# Designing a minibinder for a thermonuclease family protein

The target is a thermonuclease family protein from the Rhizobium/Agrobacterium group.

Target sequence: MVICLVASAASAQQPKSSSSAFSVCGSGQRITCVVDGDTFWFRGEKIRIADIDTPELSPPRCERERERGLAAKQRLLDILNSGPLSFEIGAREEDRFGRKLRIVYRDRRSVGDILIAEGLARKWEGSRRSWCE

Starting binder: LQEYKEELAEYKKKLKAYKAGRPGEVNPEYSAGGKLTPEELAFSIKWLKAMVEEYKQKIKEAEAQ

Predicted starting complex, target first:
């Protein structure tokens, strides 16, 4: 028996994707939700993806940064909801603001690498670079 | 309602820090001392002002039964 194959002709339901655990962070709720393309809350902990930089959204520095950051945020939300997650501690356990610094994997693929390949993130190179160019 | 008041307070706090030229106090992405150009700072301040007004309106509407 082929494991968990969904017959496309039957409009079959996705076998396990229904656990959409992440939402976009709204007012007052910060348990499991996405803040922007490199920062999200998971089970009450704020996680910063350690290997990337994405456009800033709160506040943005220009309209281009806002547009690019919204795209990155939506893509991160989709990635996090599409498969099993695992985490490695990055270069440090957490930063001075209490954010957990993690390399994030979805189904054994680095989330940071996916975003970089799609042009939605840049590798972290020790300092923040403008997205307004 | 209470969530909107909390959001408003946070946006006011950010706006105050940005107007004072110290975004690193409220935005971890600037903790390493990165600088904003005058144009970038103005855009950020304008955005924060808009969010303050948006949440004031949300509260007003929620309180008008």

All structures here are computed, and every verdict on binding is a prediction from a modeled interface, not a measurement.

## Glu29→Trp, Glu40→Asp, Trp47→Val

Binder loop residue Glu29 forms salt bridges with the target's Arg48, Arg99 and Arg128. On the binder's second helix, Glu40 contacts target Arg61 and Ser130, while Trp47 covers Ser58, Pro59 and Pro60. What happens to affinity when all three are replaced?

Predicted affinity falls sharply, so the starting binder remains the parent sequence. No reliable pose emerges, and the lost charge pairs and two shortened side chains could each be responsible.

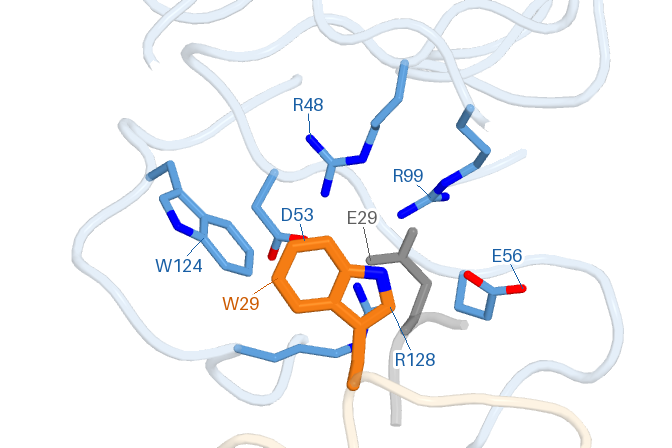
Glu29→Trp overlaid on the parent pose near Arg48, Arg99 and Arg128, with the old side chain gray, the new one orange and target residues blue. Dashes in these pictures mark polar contacts in a single prediction; the discussion ignores those that don't recur across predictions.

## Ser31→Met, Glu40→Ile, Ser44→Trp

Binder Ser31 touches the target's Phe97, Glu40 hydrogen-bonds to Ser130, and Ser44 to the Pro60 backbone. In which direction do these replacements push binding?

Steeply downward, by prediction, and they are dropped. The binder finds no dependable placement. Tryptophan may be too bulky for a site so close to the target's backbone.

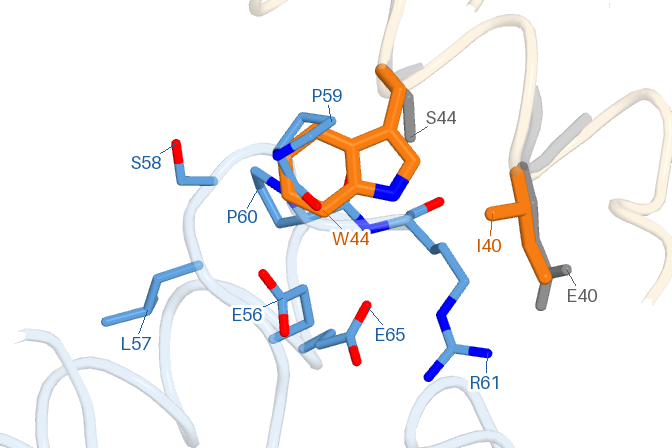
Ser44→Trp and Glu40→Ile overlaid on the parent pose near target Pro59, Pro60 and Arg61.

## Asn27→Ile, Glu29→Gln, Ser31→Ala

In the binder's loop, Asn27 grazes target Glu56, Ser58 and Pro59, Glu29 pairs with three arginines, and Ser31 meets Phe97. Do these replacements improve complementarity?

No, predicted binding is about unchanged, and the parent sequence stays. Ile27 and Ala31 make only faint contact, while Gln29 rests against target Trp124 and Arg128. Removing the charge sacrifices salt bridges but may also relieve repulsion from target Asp38, Asp53 and Glu56.

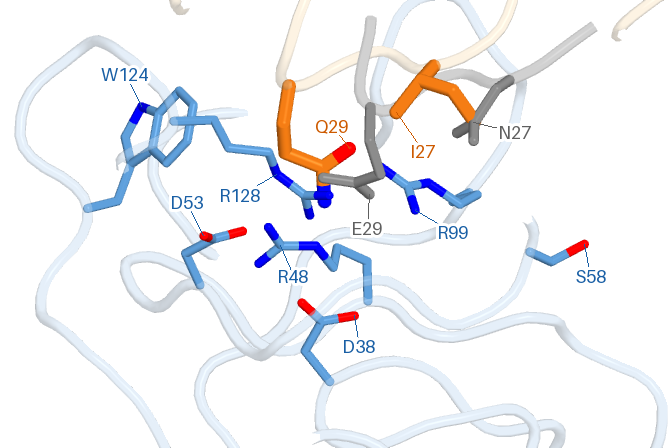
Glu29→Gln and Asn27→Ile near target Arg48, Arg99, Trp124 and Arg128.

## Lys14→Met, Gly21→Tyr, Phe43→Trp

Lys14, on the binder's first helix, hydrogen-bonds to target Ser58. Gly21 has no steady partner, and Phe43 lies along the target's Pro60 to Glu63. Does this design recognize the target better?

No, modeled recognition is essentially unaffected, and the design is set aside. The pose shifts, Met14 loses the hydrogen bonds and Tyr21 finds no partner. Trp43 keeps the old contacts and adds target Arg66, suggesting room for a larger ring.

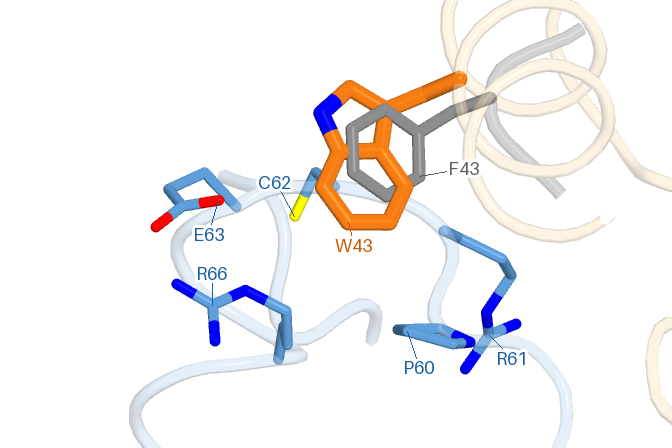
Phe43→Trp beside target Pro60 to Glu63 and Arg66.

## Glu3→Asp, Glu7→Ala, Phe43→Pro

Glu3 and Glu7, on the binder's first helix, touch target Ser27, while Phe43 covers Pro60 to Glu63. Is the version with these replacements a better binder than the parent sequence?

No, it is predicted to be far poorer, lacks a credible pose and is discarded. Proline removes the ring and tends to disrupt helices, making it a likely contributor.

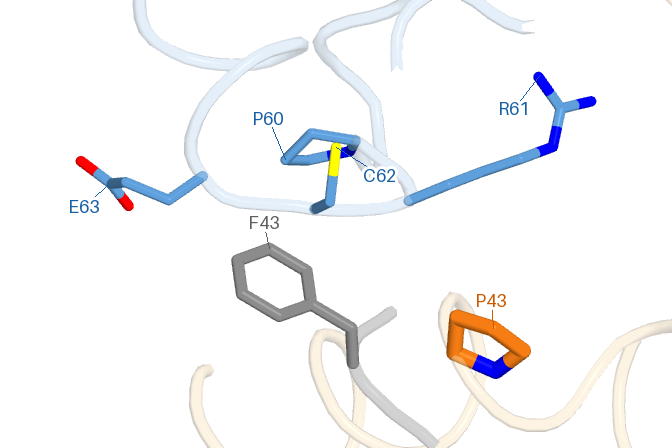
Phe43→Pro beside target Pro60 to Glu63.

## Phe43→Tyr, Ser44→Val, Trp47→Val

These three positions on the binder's second helix together grip the target loop from Ser58 to Glu63. Would replacing them hurt binding?

Yes, it is predicted to hurt, so the parent sequence stands. Tyr43 adds a hydrogen bond to target Glu63, but Val44 cannot bond to the Pro60 backbone and Val47 reaches only Pro59. Binder Lys14 also releases Ser58. These losses probably outweigh the gain.

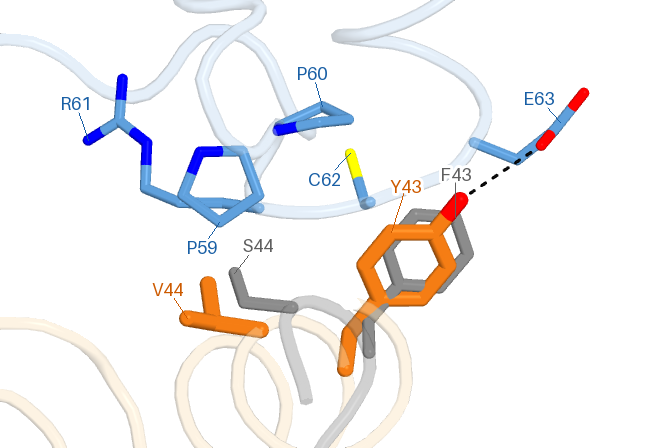
Phe43→Tyr and Ser44→Val against target Pro59 to Glu63.

## Glu10→Lys, Pro28→Asp, Tyr30→His

Binder Glu10 has no stable contact, Pro28 leans on target Phe97 and Arg99, and Tyr30 hydrogen-bonds to Arg61. What happens to affinity with these replacements?

Predicted affinity rises, and this becomes the parent sequence. Lys10 stays free and Asp28 only skims Phe97, but His30 hydrogen-bonds to target Glu56 and touches Ser58. Binder Glu29 trades target Arg48 for Lys46 and moves away from Asp38. The loop may be better seated, though no single replacement can be credited.

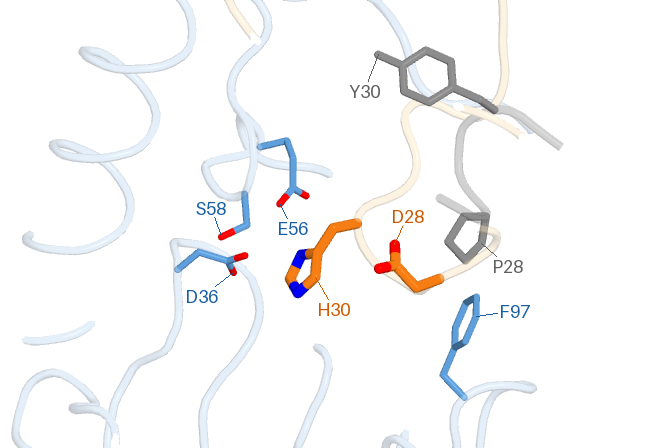
Tyr30→His and Pro28→Asp near target Glu56, Ser58 and Phe97, with the old binder overlaid on the new pose.

## His30→Lys, Glu40→Ile, Phe43→Gln

Binder His30 bonds to target Glu56, Glu40 touches Arg61 and Cys132, and Phe43 spans Pro60 to Glu63. Which way do these replacements push binding?

Far downward in the prediction, so none is kept. Without a trustworthy pose the cause is uncertain, but three interface side chains, including two rings, disappear together.

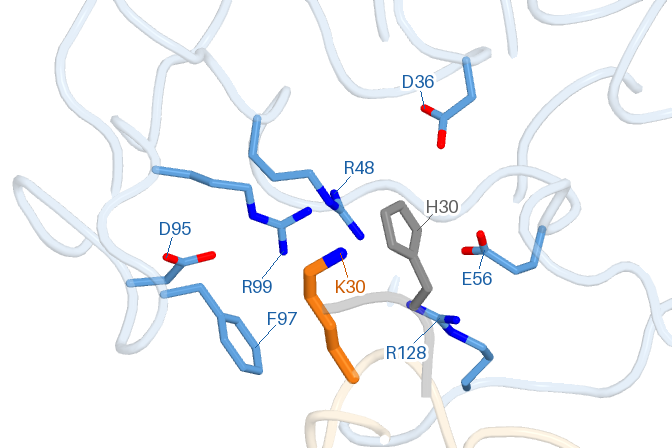
His30→Lys overlaid on the parent pose near target Arg48, Glu56 and Arg99.

## Glu3→Asp, Ser31→Val, Phe43→Leu

Binder Glu3 touches target Gly28, Ser31 brushes Arg128, and Phe43 rests along Pro60 to Glu63. Does this set improve the fit?

No, predicted binding worsens greatly, no convincing pose remains, and the set is dropped. Leucine is hydrophobic but lacks a flat face, so shape may matter at binder position 43.

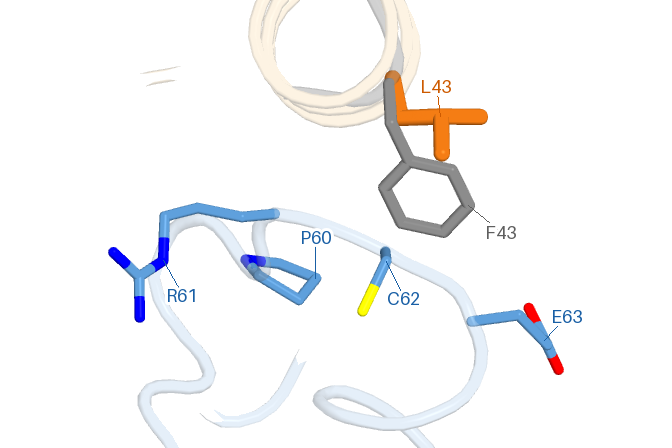
Phe43→Leu overlaid on the parent pose beside target Pro60 to Glu63.

## Asp28→Met, Glu29→Val, Phe43→Tyr

Binder Asp28 skims target Phe97, Glu29 pairs with Lys46 and touches Phe97 and Arg99, and Phe43 covers its usual patch. Do these replacements improve recognition?

No, predicted recognition is much the same, and the parent sequence remains. Met28 makes only light contact and Val29 retains just Arg99. Tyr43 keeps the ring contacts and hydrogen-bonds to target Glu63, perhaps offsetting the loop's losses.

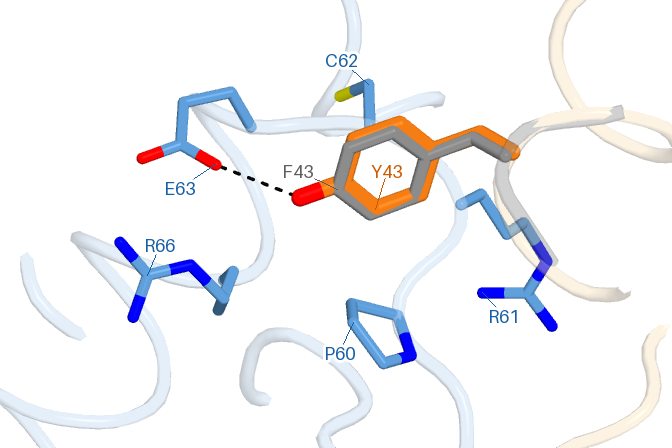
Phe43→Tyr beside target Pro60 to Glu63 and Arg66.

## Leu1→Asn, Asn27→Asp, Glu54→Lys

Binder Leu1 and Glu54 have no lasting contacts, while Asn27 hydrogen-bonds to target Arg96. Is this version a better binder?

Yes, it is predicted to be better and becomes the parent sequence. Asn1 and Lys54 remain unengaged, and Asp27 merely brushes target Arg61. Binder Glu40 regains its hydrogen bond to Ser130, but other contacts are lost, so the structure offers no clear explanation.

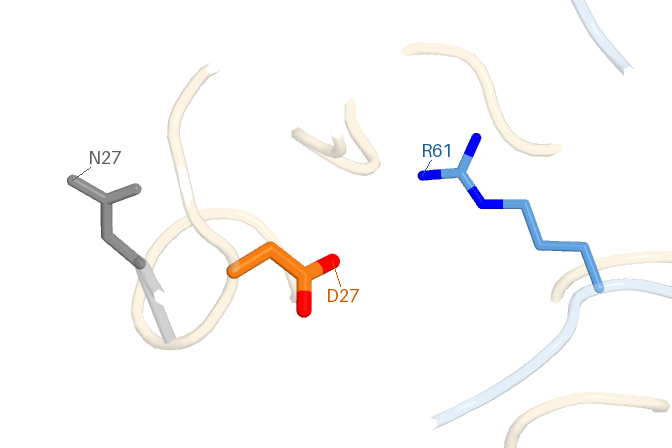
Asn27→Asp near target Arg61, with the old binder overlaid on the new pose.

## Ala32→Pro

Ala32 sits in the binder's loop without a steady target partner. Would proline there hurt binding?

No, it is expected to help, and it joins the parent sequence. Pro32 itself only grazes target Arg61, but binder Asp27 gains a salt bridge with Arg96 and His30 settles against Glu56. Proline restricts the backbone and may hold the loop in a shape that suits these partners.

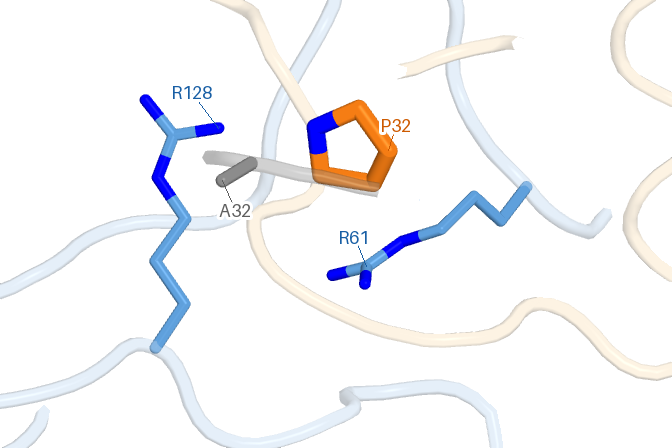
Ala32→Pro near target Arg61 and Arg128.

## Leu48→Ala

Leu48, on the binder's second helix, presses against target Pro59. What happens to affinity when it is shortened?

Predicted affinity falls steeply, so leucine stays. Ala48 no longer reaches the target. As the only replacement, it isolates the value of this side chain, which probably buries Pro59's nonpolar ring and may also support the binder's fold.

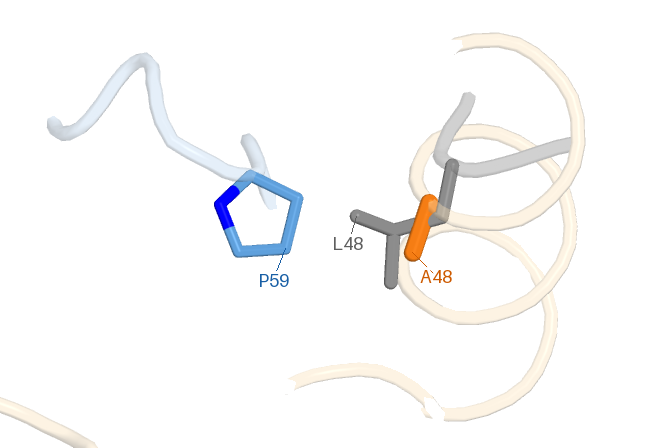
Leu48→Ala beside target Pro59.

## Tyr18→Phe, Ser31→Asn, Leu36→Ala

Binder Tyr18 contacts target Pro59, Ser31 lightly touches Arg128, and Leu36 lies against Arg61. In which direction do these replacements move binding?

Downward, in the model, and they are not kept. Phe18 still meets Pro59, Asn31 has no partner and Ala36 hardly reaches Arg61. Poorer cover for that arginine may be the cost, despite its new hydrogen bond to the binder's Gly34 backbone.

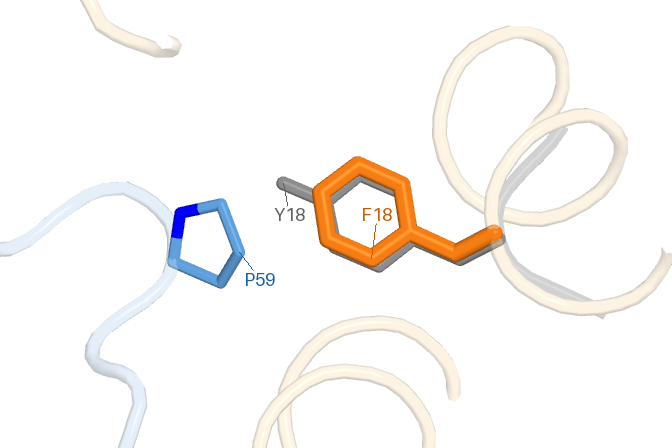
Tyr18→Phe beside target Pro59.

## Asp27→Tyr, Pro32→Phe, Glu40→Asn

Binder Asp27 pairs with target Arg96, Pro32 grazes Arg61, and Glu40 touches Arg61 and Cys132 while bonding to Ser130. Does complementarity improve with these replacements?

No, predicted binding is much worse, and the parent sequence holds. Tyr27 meets Phe97, Phe32 adds little, and Asn40 bonds to the Arg61 backbone instead of Ser130. The Arg96 salt bridge and binder His30's bond to Glu56 vanish, suggesting a displaced loop.

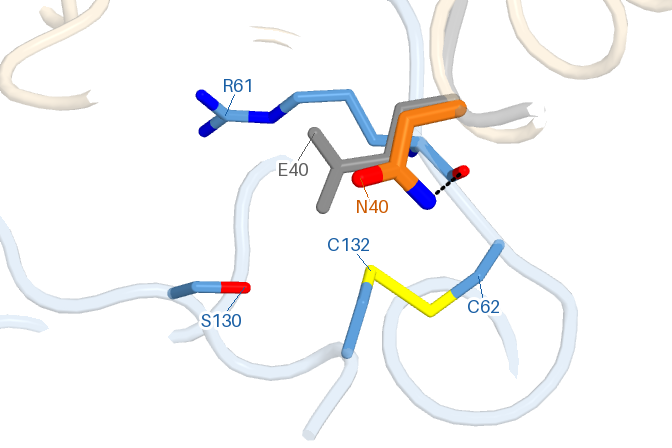
Glu40→Asn among target Arg61, Cys62, Ser130 and Cys132.

## His30→Asp, Pro32→Glu, Phe43→Asn

Binder His30 engages target Glu56 and Ser58, Pro32 sits near Arg61, and Phe43 covers Pro60 to Glu63. Does this design improve recognition?

No, computed recognition drops heavily, and it is discarded. The pose shifts, with Asp30 pairing with target Lys46, Glu32 with Arg96, and Asn43 bonding to the Arg61 backbone. These polar contacts apparently cannot make up for the three lost rings.

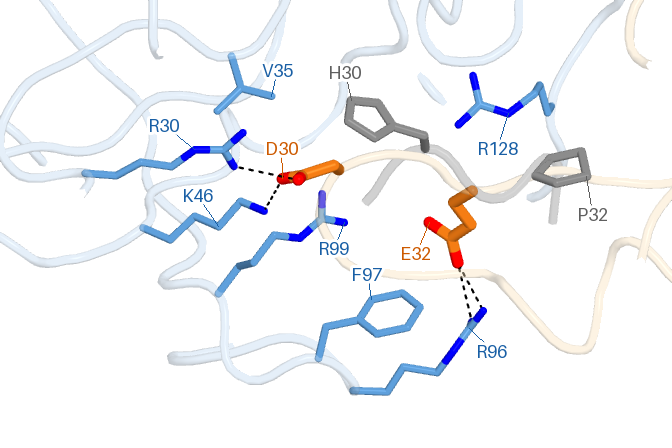
His30→Asp and Pro32→Glu near target Lys46, Arg96 and Phe97, with the old binder overlaid on the new pose.

## His30→Tyr, Pro32→Ala, Lys35→Leu

Binder His30 bonds to target Glu56, Pro32 skims Arg61, and Lys35 has no regular partner. Is this version better than the parent sequence?

No, it is predicted to be poorer and is set aside. Tyr30 moves to target Arg48 and Trp124, Ala32 makes faint contacts and Leu35 none. The salt bridges to target Arg96 and Lys46 disappear, consistent with undoing two earlier loop replacements.

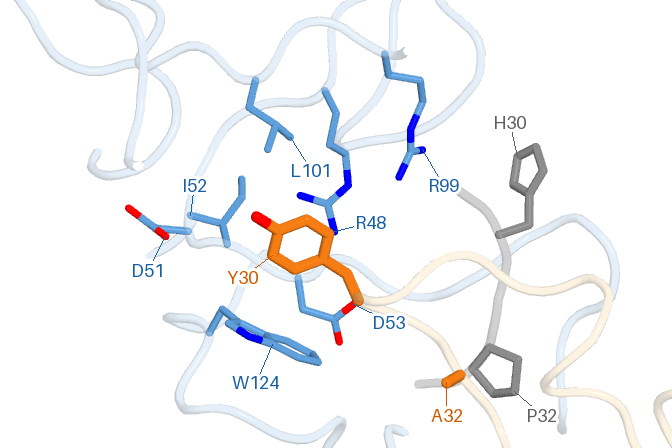
His30→Tyr and Pro32→Ala near target Arg48 and Trp124, with the old binder overlaid on the new pose.

## Lys14→Asp, Phe43→Arg, Leu48→Val

Binder Lys14 bonds to the target's Ser58 backbone, Phe43 lies along Pro60 to Glu63, and Leu48 meets Pro59. Would these replacements hurt?

Yes, severely in the prediction, so they are dropped. No pose is reliable. Arg43 could repel target Arg61, and Val48 may be too short, as alanine was.

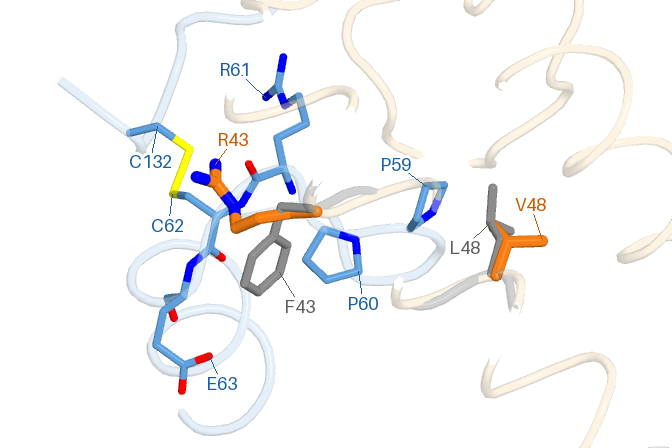
Phe43→Arg and Leu48→Val overlaid on the parent pose near target Pro59 to Glu63.

## Glu3→Lys, Lys14→Arg, Glu29→Ile

Binder Glu3 touches target Ser27 and Gly28, Lys14 bonds to Ser58, and Glu29 contacts Lys46, Phe97, Arg99 and Arg128. What happens to affinity when they are replaced?

Predicted affinity falls sharply, leaving the parent sequence in place. Arg14 adds a hydrogen bond to Ser58, but Lys3 and Ile29 scarcely engage, and the loop loses its links to target Glu56 and Arg96. Earlier designs tolerated losing Glu29, so its charge alone may not explain this.

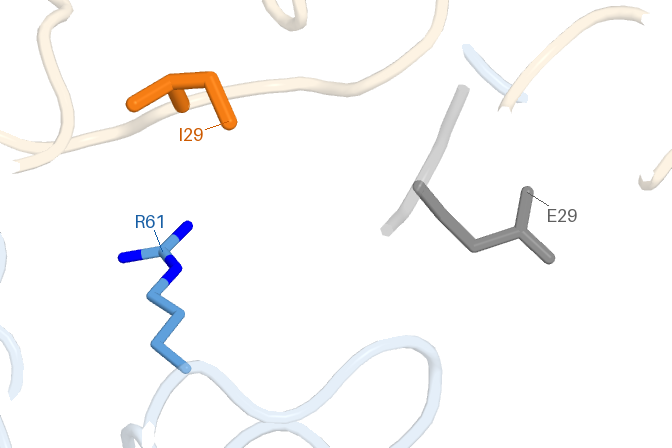
Glu29→Ile near target Arg61, with the old binder overlaid on the new pose.

## What does this target want from a binder?

The best design carries Leu1→Asn, Glu10→Lys, Asn27→Asp, Pro28→Asp, Tyr30→His, Ala32→Pro and Glu54→Lys. It is predicted to bind far better than the start, with a confidently modeled interface.

Final binder: NQEYKEELAKYKKKLKAYKAGRPGEVDDEHSPGGKLTPEELAFSIKWLKAMVEKYKQKIKEAEAQ

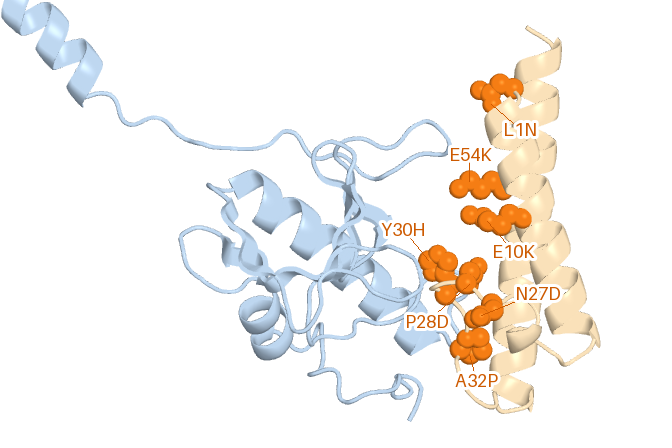
The final complex, with the target pale blue, the binder pale orange and side chains that differ from the start as orange spheres.

The predictions favor broad cover of the target's Ser58 to Glu63 loop. Binder Tyr18, Trp47 and Leu48 surround Pro59, with Leu48 the best supported. Position 43 appears to need an aromatic ring, whether Phe, Tyr or Trp. Small, polar Ser44 bonds to the target's backbone, while Leu36 and Glu40 flank Arg61. On the first helix, Glu3, Tyr4 and Glu7 touch target Ser27, and Lys14 reaches Ser58.

In the binder's loop, the predictions favor Pro32 alongside polar partners for the target's charges: Asp27 for Arg96, Glu29 for Lys46 and His30 for Glu56. They disfavor shortening Leu48 and, less certainly because replacements came in groups, removing the ring at 43, shrinking Trp47 or Leu36, or replacing Glu40, Ser44 or Pro32.